The target is the bacterial HTH-type transcriptional repressor NsrR.

Target sequence: MQLTSFTDYGLRALIYLASLPEGELTSITKVTEIYNVSRNHMVKIINKLGQLGYIETVRGKNGGIRLGKSAESIIVGDVVRAIEPLQIVNCSLDFCHITPACRLKGVLADAREAFLAELDKYTLLTLVEDNAPLLNLLSNPNKL

Starting antibody Fv, with VH and VL each numbered sequentially: VH: QVQLQESGPGLVKPSQTLSLTCSFSGFSLSTRYIRVGWIRQPSGKGLEWLAYIDSSGEAEYNPSLKSRLTISKDTSKNQVSLKITSVTAADTAVYFCARTRKGMFDYWGQGTLVTVSS VL: DIQMTQSTSSLSASVGDRVTITCRASQRIGHVLAWYQQKPGKAVKLLIYYADKLQSGVPSRFSGSGSGTDYTLTISSLQQEDFATYFCQQSKDTPWTFGQGTKLEIK

Predicted starting complex, target first:
């Protein structure tokens, strides 16, 4: 099972922003350089996270992007709920004729909630605090 | 080693501005993700979060009080100040300052009682 | 705003008892919940953070559990110094909010 590319790089963008000094701005270009990802893809991700309030865009000459909410208050499970499509199977009557008697939908909903409940144990802060190896890798993109 | 202490006027008349100062030691407000916040407790009642200020000088306020609150810091003096304008009897409480880290208050001051009375 | 409810305002117990204090959030808050101890004339003390993590210097008879909306603080063998008021607090969203408190008294 794999998260979509959108969610994967959305989480990575947030991790990078959380690794910066509080209030420090960066650019979409810097994020694309860090992760070697297309600018068009990253722009869509940043726009979605901005709509959700996780990223703030500051306009003007000295503007850029930063976290729109404190890293200690951004729960990883909440971000995934907001941006990852989490329907595992299609149990609609138009797709599956056994849906009225089907227990699979309920079992998979429980499994999905267990996956998210585990992610709810982490904030962005817990992913970046006391993590010198991460900070070093983020400061030296494409090195090697 | 981490210590916080509140100071305030004790008695304030209605409609005046309440000014509180938190003096602290054993940590720096320039440290990433360290904040200083204010909480109050009316007599026999629960705790109400008022505000915090972060290392960059950005503040968060309780929306119910936001129009009357101002929090500020003086990093060189290790002080954080809170002002509450247009006070009423409902603002009578013990006022605490506390350090926040990871969304929790890991060190608290002893509190200072402020009474709003005509 | 997220409301935190401690349905029991007062509990009576004896030294050596196992005590459980409950806290409910008005919406899902995950793990960002803390428990505090308040005694008259003393600074408020953090006991538990992230719902189940014991703060440094807090005796191991204190423990926290819960997830989603329902949380508990447990004292496994009550000591004389544990008679106090206990508060839960959420930090998922501002305003950060506290439960009303549960006062633990000597039986």
């Amino acid at each position: 099972m794999q998260l979509t590319s959108f969610t994967d790089y959305g989480l990575r963008a947030l991790i990078y922003l959380a690794s910066l000094p509080e209030g420090e701005l960066t650019s979409i270009t810097k994020v694309t350089e860090i992760y070697n990802v297309s600018r068009n893809h990253m722009v869509k991700i940043i726009n979605k996270l901005g709509q959700l309030g996780y990223i703030e865009t500051v306009r003007g000459k000295n503007g850029g992007i930063r976290l729109g909410k404190s890293a200690e208050s951004i729960i990883v499970g909440d971000v995934v709920r907001a941006i990852e499509p989490l329907q595992i199977v299609n149990c609609s009557l138009d797709f599956c004729h056994i849906t009225p008697a089907c227990r699979l939908k309920g079992v998979l909903a429980d499994a999905r909630e267990a996956f998210l409940a585990e992610l709810d144990k982490y904030t962005l802060l817990t992913l970046v605090e006391d993590n010198a190896p991460l900070l070093n890798l983020l400061s030296n993109p494409n090195k090697l | 080693q981490v210590q916080l202490q509140e100071s305030g006027p004790g008695l304030v008349k209605p409609s005046q501005t309440l000014s509180l100062t938190c003096s602290f030691s054993g940590f720096s407000l320039s440290t990433r993700y360290i904040r200083v916040g204010w909480i109050r407790q009316p007599s026999g009642k629960g705790l109400e979060w008022l505000a915090y200020i972060d290392s960059s000088g950005e503040a968060e306020y309780n929306p119910s009080l936001k129009s009357r609150l101002t929090i500020s810091k003086d990093t060189s003096k290790n002080q954080v100040s809170l002002k509450i304008t247009s006070v009423t009897a409902a603002d009578t409480a013990v006022y605490f300052c506390a350090r926040t880290r990871k969304g929790m208050f890991d060190y608290w001051g002893q509190g200072t009682l402020v009474t709003v009375s005509s | 705003d997220i409301q935190m409810t401690q349905s029991t305002s007062s509990l009576s117990a004896s030294v050596g008892d196992r005590v459980t204090i409950t806290c409910r959030a008005s919406q899902r808050i995950g793990h960002v919940l803390a428990w505090y101890q308040q005694k008259p004339g003393k600074a408020v003390k953090l006991l538990i953070y992230y719902a189940d993590k014991l703060q440094s210097g807090v005796p191991s008879r204190f423990s926290g559990s819960g997830s989603g909306t329902d949380y508990t603080l447990t004292i496994s063998s009550l000591q004389q110094e544990d008679f106090a008021t206990y508060f839960c607090q959420q930090s998922k969203d501002t305003p950060w909010t506290f439960g009303q408190g549960t006062k633990l008294e000597i039986k």

Every structure and binding outcome here is a computational prediction, and none comes from an assay.

Round 1 tries VH Arg35Lys, VH Gly103Lys and VL Tyr50Ala. Predicted affinity falls sharply relative to the starting design. Originally, VH Arg35 forms salt bridges with the target's Glu22 and Glu72, the VH Gly103 backbone hydrogen-bonds to Glu72, and VL Tyr50 rests against target Thr126. A long side chain replacing glycine may crowd the interface, but the variant cannot be placed reliably enough to tell.

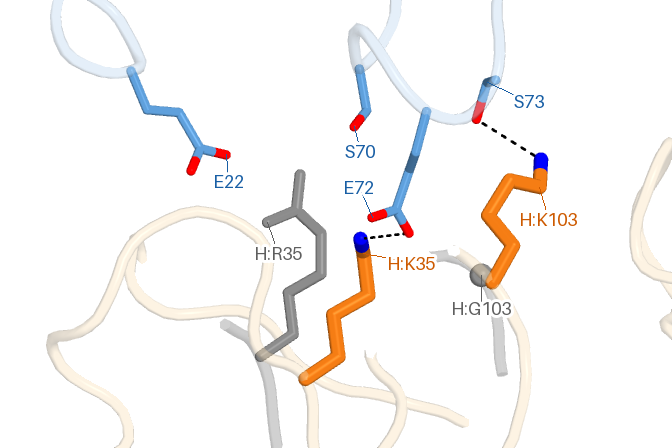
VH Arg35Lys and Gly103Lys near target Glu22, Ser70 and Glu72, with old side chains gray, new ones orange and target residues blue. Only one of the repeated predictions is pictured each time, with dashes for its possible hydrogen bonds; a bond that most other predictions lack is treated as absent in the text.

Round 2 combines VH Tyr33Arg, VH Arg35Leu and VL Arg28His. The computed outcome, again compared with the start, is a large loss. No dependable bound structure emerges. Leucine cannot keep the salt bridges of VH Arg35, and histidine is a poor substitute for VL Arg28 beside target Asp78 and Asp120. Removing the VH Tyr33 ring from target Leu125 may add to the cost.

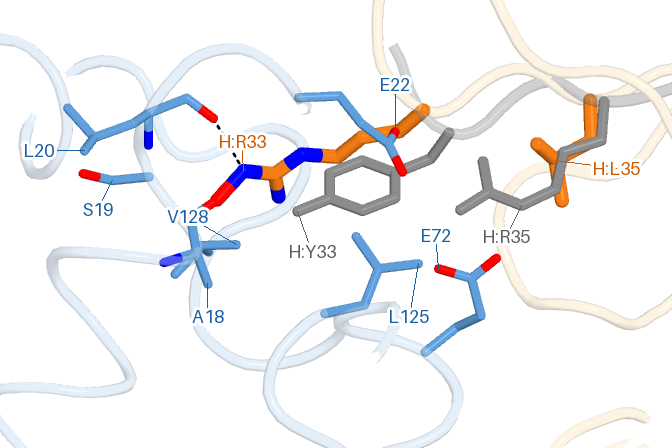
VH Tyr33Arg and Arg35Leu near target Ala18, Glu22, Glu72 and Leu125.

Round 3 brings VH Arg35His, VH Asp54Asn and VL Val32Leu. Their predicted effect is to strengthen binding, making this the running best. VH Asp54 had placed a negative charge beside target Glu22, and neutral asparagine now nestles there, plausibly relieving repulsion. VH His35 trades arginine's salt bridges for a hydrogen bond to Glu22, while the longer VL Leu32 reaches target Ser73 and Ile75. No single change can claim the credit.

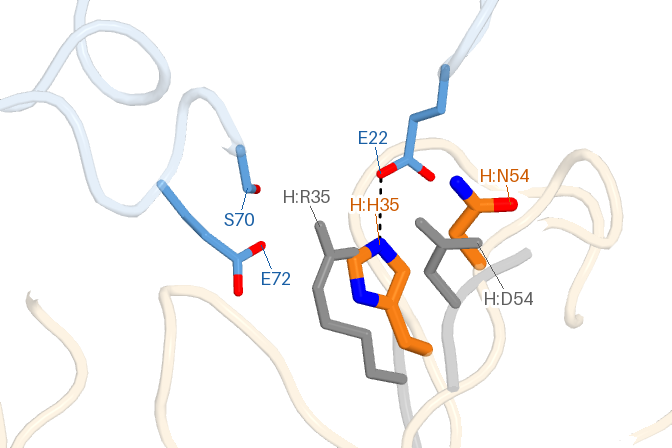
VH Arg35His and Asp54Asn beside target Glu22, Ser70 and Glu72.

Round 4 pairs VH Glu60Ser with VH Lys102Asn. Modelled affinity drops far below the running best, and the binding geometry becomes uncertain. VH Glu60 has no lasting contact with the target, whereas VH Lys102 forms a salt bridge with target Glu129, so losing that positive charge seems the likelier cause.

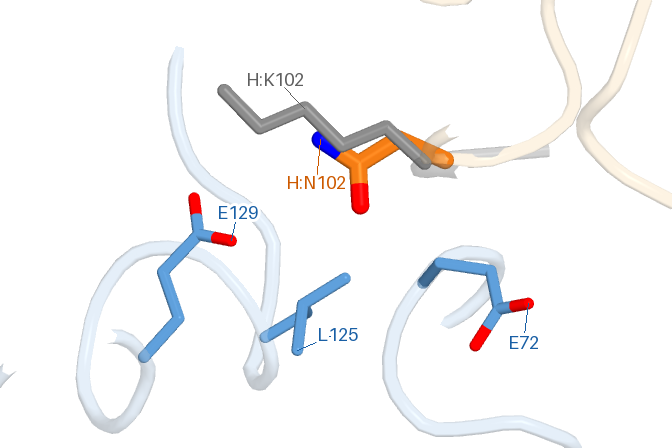
VH Lys102Asn with target Glu72, Leu125 and Glu129.

Round 5 tests VH Tyr52Ser and VL Tyr50Asn. Against the running best, the predicted result is a heavy loss. VH Tyr52 only grazes target Ser70, and VL Tyr50 only brushes target Thr123 and Thr126. Such light contacts do not explain why the variant finds no convincing way to dock.

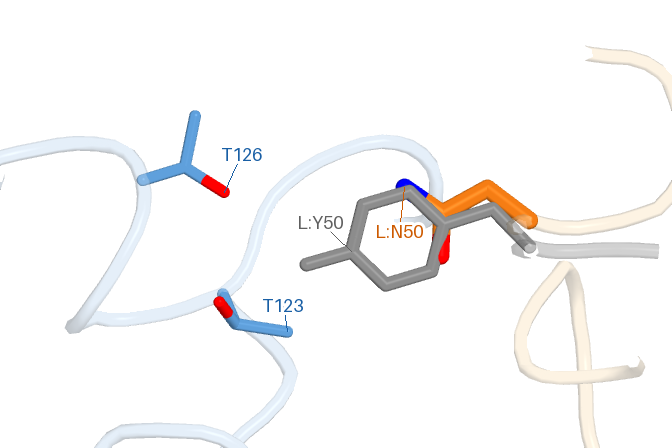
VL Tyr50Asn beside target Thr123 and Thr126.

Round 6 introduces VH Lys102Tyr, VL Arg28Lys and VL Lys92Thr. Together they are expected to weaken binding greatly. The lysines being replaced both face acids: VH Lys102 meets target Glu129, and VL Lys92 meets target Asp78. Neither tyrosine nor threonine can form a salt bridge, which may be why the complex is poorly defined.

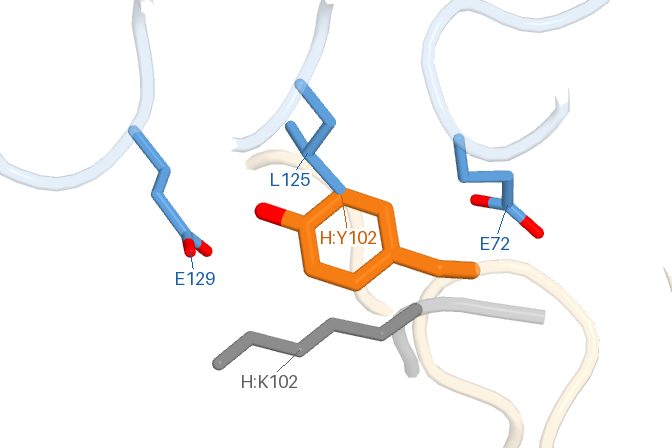
VH Lys102Tyr, overlaid on the earlier design's pose, near target Glu72, Leu125 and Glu129.

Round 7 makes VH Asn54Arg, VH Arg101Lys and VH Lys102Glu. Computed affinity falls steeply relative to the running best. There is no trustworthy structure to inspect, but glutamate at VH 102 would face target Glu129, presumably turning attraction into repulsion.

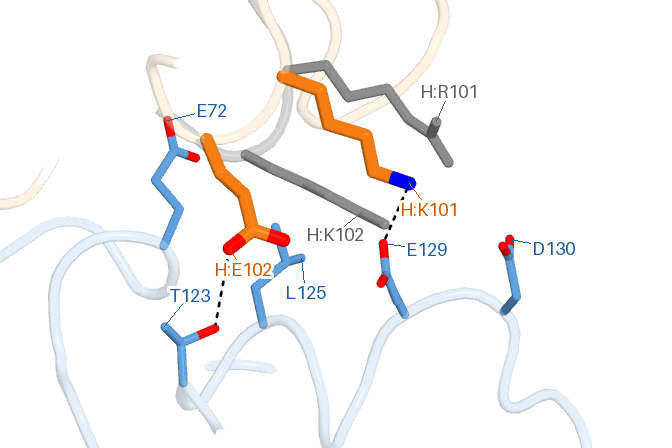
VH Lys102Glu and Arg101Lys near target Leu125, Glu129 and Asp130.

Round 8 tries VH Arg32Ser and VH Lys102Arg. The predicted outcome is a gain over the running best, and both changes carry forward. VH Arg32 had hydrogen-bonded to the target backbone at Ala18 and Ser19, and serine bonds to the backbone of Glu22 instead. Unlike the earlier replacements at its position, VH Arg102 preserves the salt bridge with target Glu129. That suggests positive charge matters there, though either change could supply the gain.

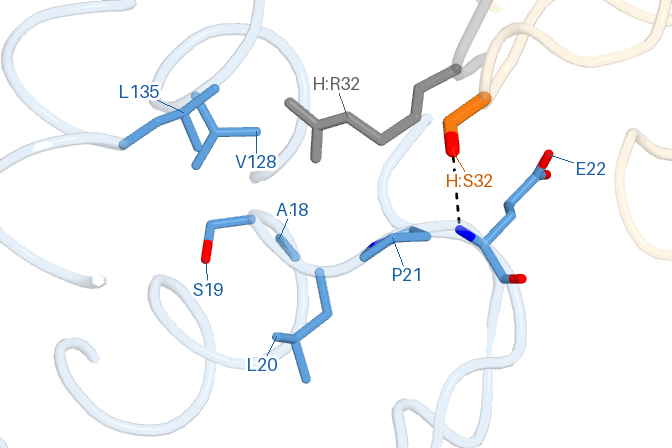
VH Arg32Ser alongside target Ala18 through Glu22.

Round 9 combines VH Ser32Arg, His35Lys, Ser56Gly and Thr100Ile. These changes strengthen modelled binding and become part of the running best. VH Arg32 regains the backbone of target Ser19. VH Lys35 leaves histidine's partner, target Glu22, to hydrogen-bond with Ser70 and pair its charge with Glu72. VH Gly56 and Ile100 make only glancing contact, while VH Tyr33 shifts its packing toward target Val128 and Glu129. Lysine at VH 35 also appeared in round 1, so a losing combination need not rule out each of its members.

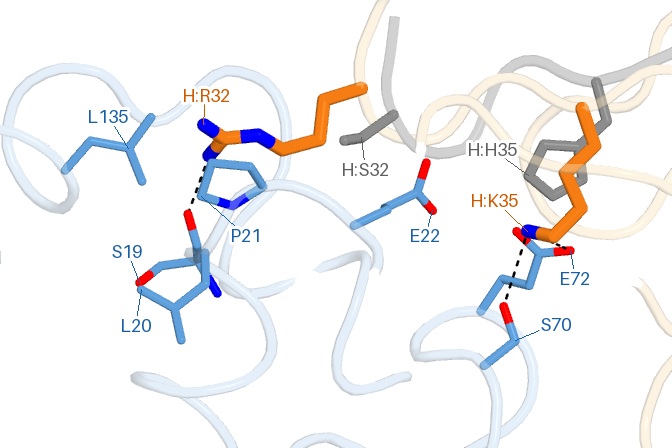
VH Ser32Arg and His35Lys with target Ser19, Glu22, Ser70 and Glu72.

Round 10 tests VH Arg32Trp and VH Glu58His. Predicted affinity falls relative to the running best. Tryptophan spreads across target Ala18, Leu20, Pro21 and Leu125 but gives up the hydrogen bond to Ser19. Histidine bonds to target Glu22 but lacks glutamate's salt bridge with target Arg66. VH Tyr33 also loses its hydrogen bonds to target Ala18 and Glu22. The new contacts apparently fail to repay those lost.

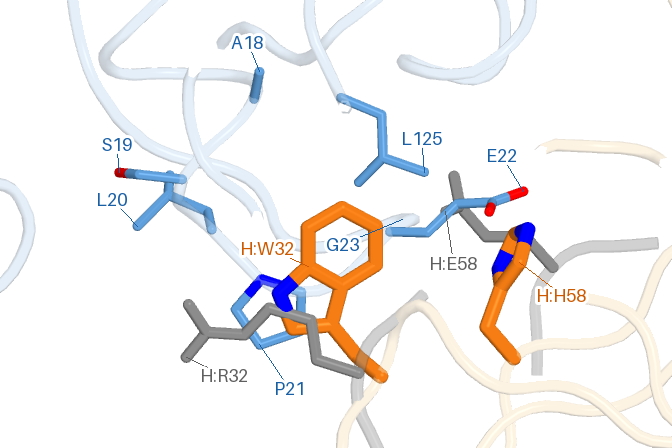
VH Arg32Trp and Glu58His near target Ala18 through Gly23 and Leu125.

Round 11 brings VH Tyr52Trp, VL Leu32Val and VL Tyr50Asn. The computed outcome is a gain, and the running best takes all three. VH Trp52 still skims target Ser70, VL Val32 keeps only target Ile75 among leucine's partners, and VL Asn50 brushes target Lys121. Nearby, VL His31 rearranges to form a backbone-to-backbone hydrogen bond with target Asp120. These contacts offer no clear explanation. Since round 5 also included VL Tyr50Asn, one possibility is that VH 52 needs an aromatic ring.

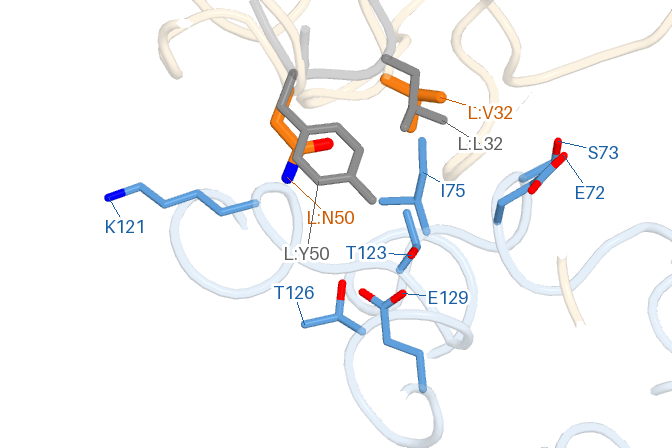
VL Leu32Val and Tyr50Asn with target Ile75, Lys121, Thr123 and Thr126.

Round 12 introduces VH Tyr33Val, VH Asn54Leu, VL Lys92Asn and VL Asp93Lys. Their predicted effect is to weaken binding severely, leaving no reliable arrangement. Valine is probably too short to cover target Leu125, Val128 and Glu129 as tyrosine does. The VL changes remove the charge paired with target Asp78 and put a positive charge where aspartate had attracted target Lys69.

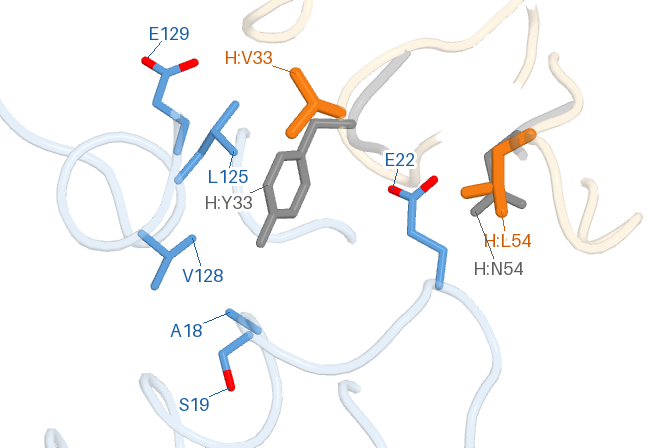
VH Tyr33Val and Asn54Leu, overlaid on the earlier design's pose, near target Ala18, Glu22, Leu125 and Val128.

Round 13 makes VH Asn54Arg with VL Gly30Trp, Lys92His and Trp96Arg. Modelled affinity sinks far below the running best, and the antibody's placement is unclear. Histidine, mostly neutral, is unlikely to preserve the salt bridge to target Asp78. Tryptophan may also be too bulky for glycine's spot beside target Ile75 and Asp120, but the effects cannot be separated.

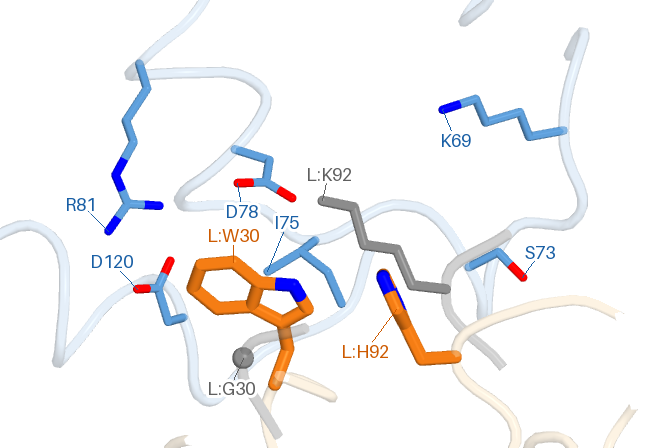
VL Lys92His and Gly30Trp near target Lys69, Ile75, Asp78 and Asp120.

Round 14 tries VH Lys35Arg, VL Lys92Tyr and VL Trp96Ser. Compared with the running best, the predicted result is a large loss. VH Arg35 keeps lysine's partners and even adds a salt bridge to target Glu22. VL Tyr92 still lies against target Ile75, but offers Asp78 only a neutral hydrogen bond. VL Ser96 loses tryptophan's light contact with target Glu72 and Ser73. The missing charge may matter, as may the missing ring, which could help support the pairing of VH and VL.

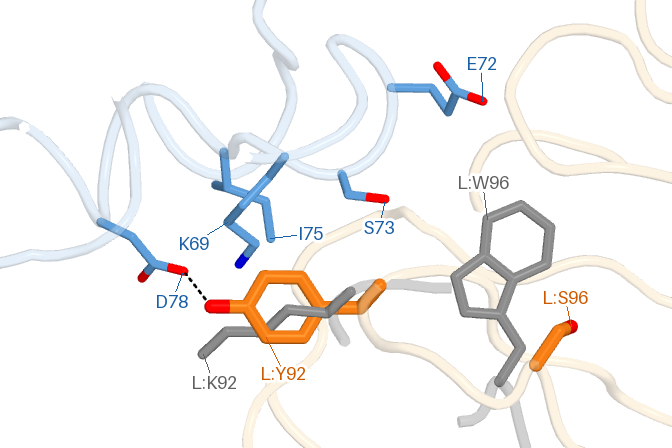
VL Lys92Tyr and Trp96Ser with target Glu72, Ser73, Ile75 and Asp78.

Round 15 combines VH Ile100Asp, VL Gly30Ala and VL Ser91Gly. They weaken computed binding drastically, and no well-defined complex results. Aspartate would bring a negative charge near target Glu72. Glycine might also loosen the loop where the VL Ser91 backbone hydrogen-bonds to target Ser73, though both explanations are tentative.

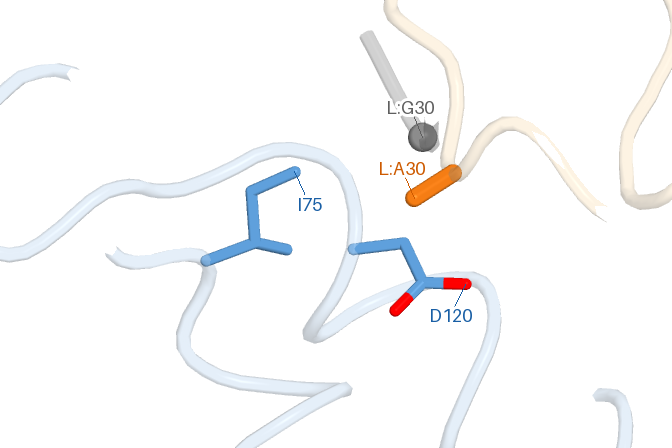
VL Gly30Ala beside target Ile75 and Asp120.

The overall best is the round 11 design, predicted to bind far better than the start. It carries VH Arg35Lys, Tyr52Trp, Asp54Asn, Ser56Gly, Thr100Ile and Lys102Arg, plus VL Tyr50Asn.

Its sequence is: VH: QVQLQESGPGLVKPSQTLSLTCSFSGFSLSTRYIKVGWIRQPSGKGLEWLAWINSGGEAEYNPSLKSRLTISKDTSKNQVSLKITSVTAADTAVYFCARIRRGMFDYWGQGTLVTVSS VL: DIQMTQSTSSLSASVGDRVTITCRASQRIGHVLAWYQQKPGKAVKLLIYNADKLQSGVPSRFSGSGSGTDYTLTISSLQQEDFATYFCQQSKDTPWTFGQGTKLEIK

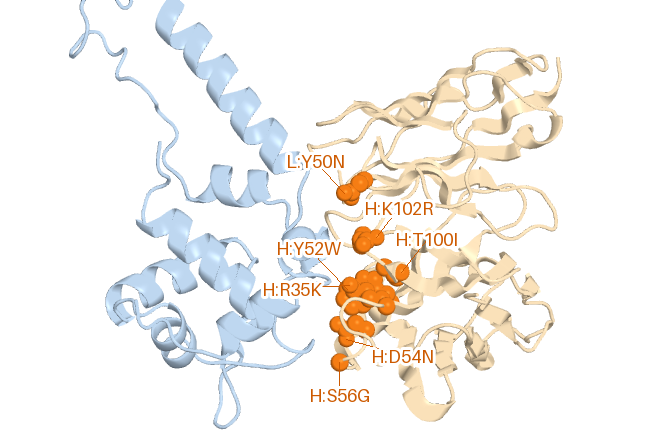
The whole final complex, with the target pale blue, the binder pale orange and side chains that differ from the start as orange spheres.

Against NsrR, the predictions favor charges matched to a largely acidic surface. That means lysine or arginine at VH 102 for target Glu129, and lysine at VL 92 for target Asp78. Lysine at VH 35 suits target Ser70 and Glu72, although histidine also appears in an improved design, and VH Arg101 pairs with target Asp130. The target's basic Arg66 and Lys69 take acidic partners, VH Glu58 and VL Asp93 respectively.

Around those pairs, the favored design keeps VH Tyr33 against target Leu125 and Val128, a polar hydrogen-bond donor at VH 32, neutral asparagine at VH 54 beside target Glu22, and an aliphatic side chain at VL 32 on target Ile75. Aromatic rings at VH 52 and VL 96, and glycine at VH 103 and VL 30, also seem worth keeping.

The predictions argue against neutralizing or reversing the charges at VH 58, VH 102, VL 92 and VL 93, placing acids near target Glu22, Glu72 or Glu129, and trading polar contacts for bulk. Because every round changes several residues at once, each of these preferences is an inference from combinations.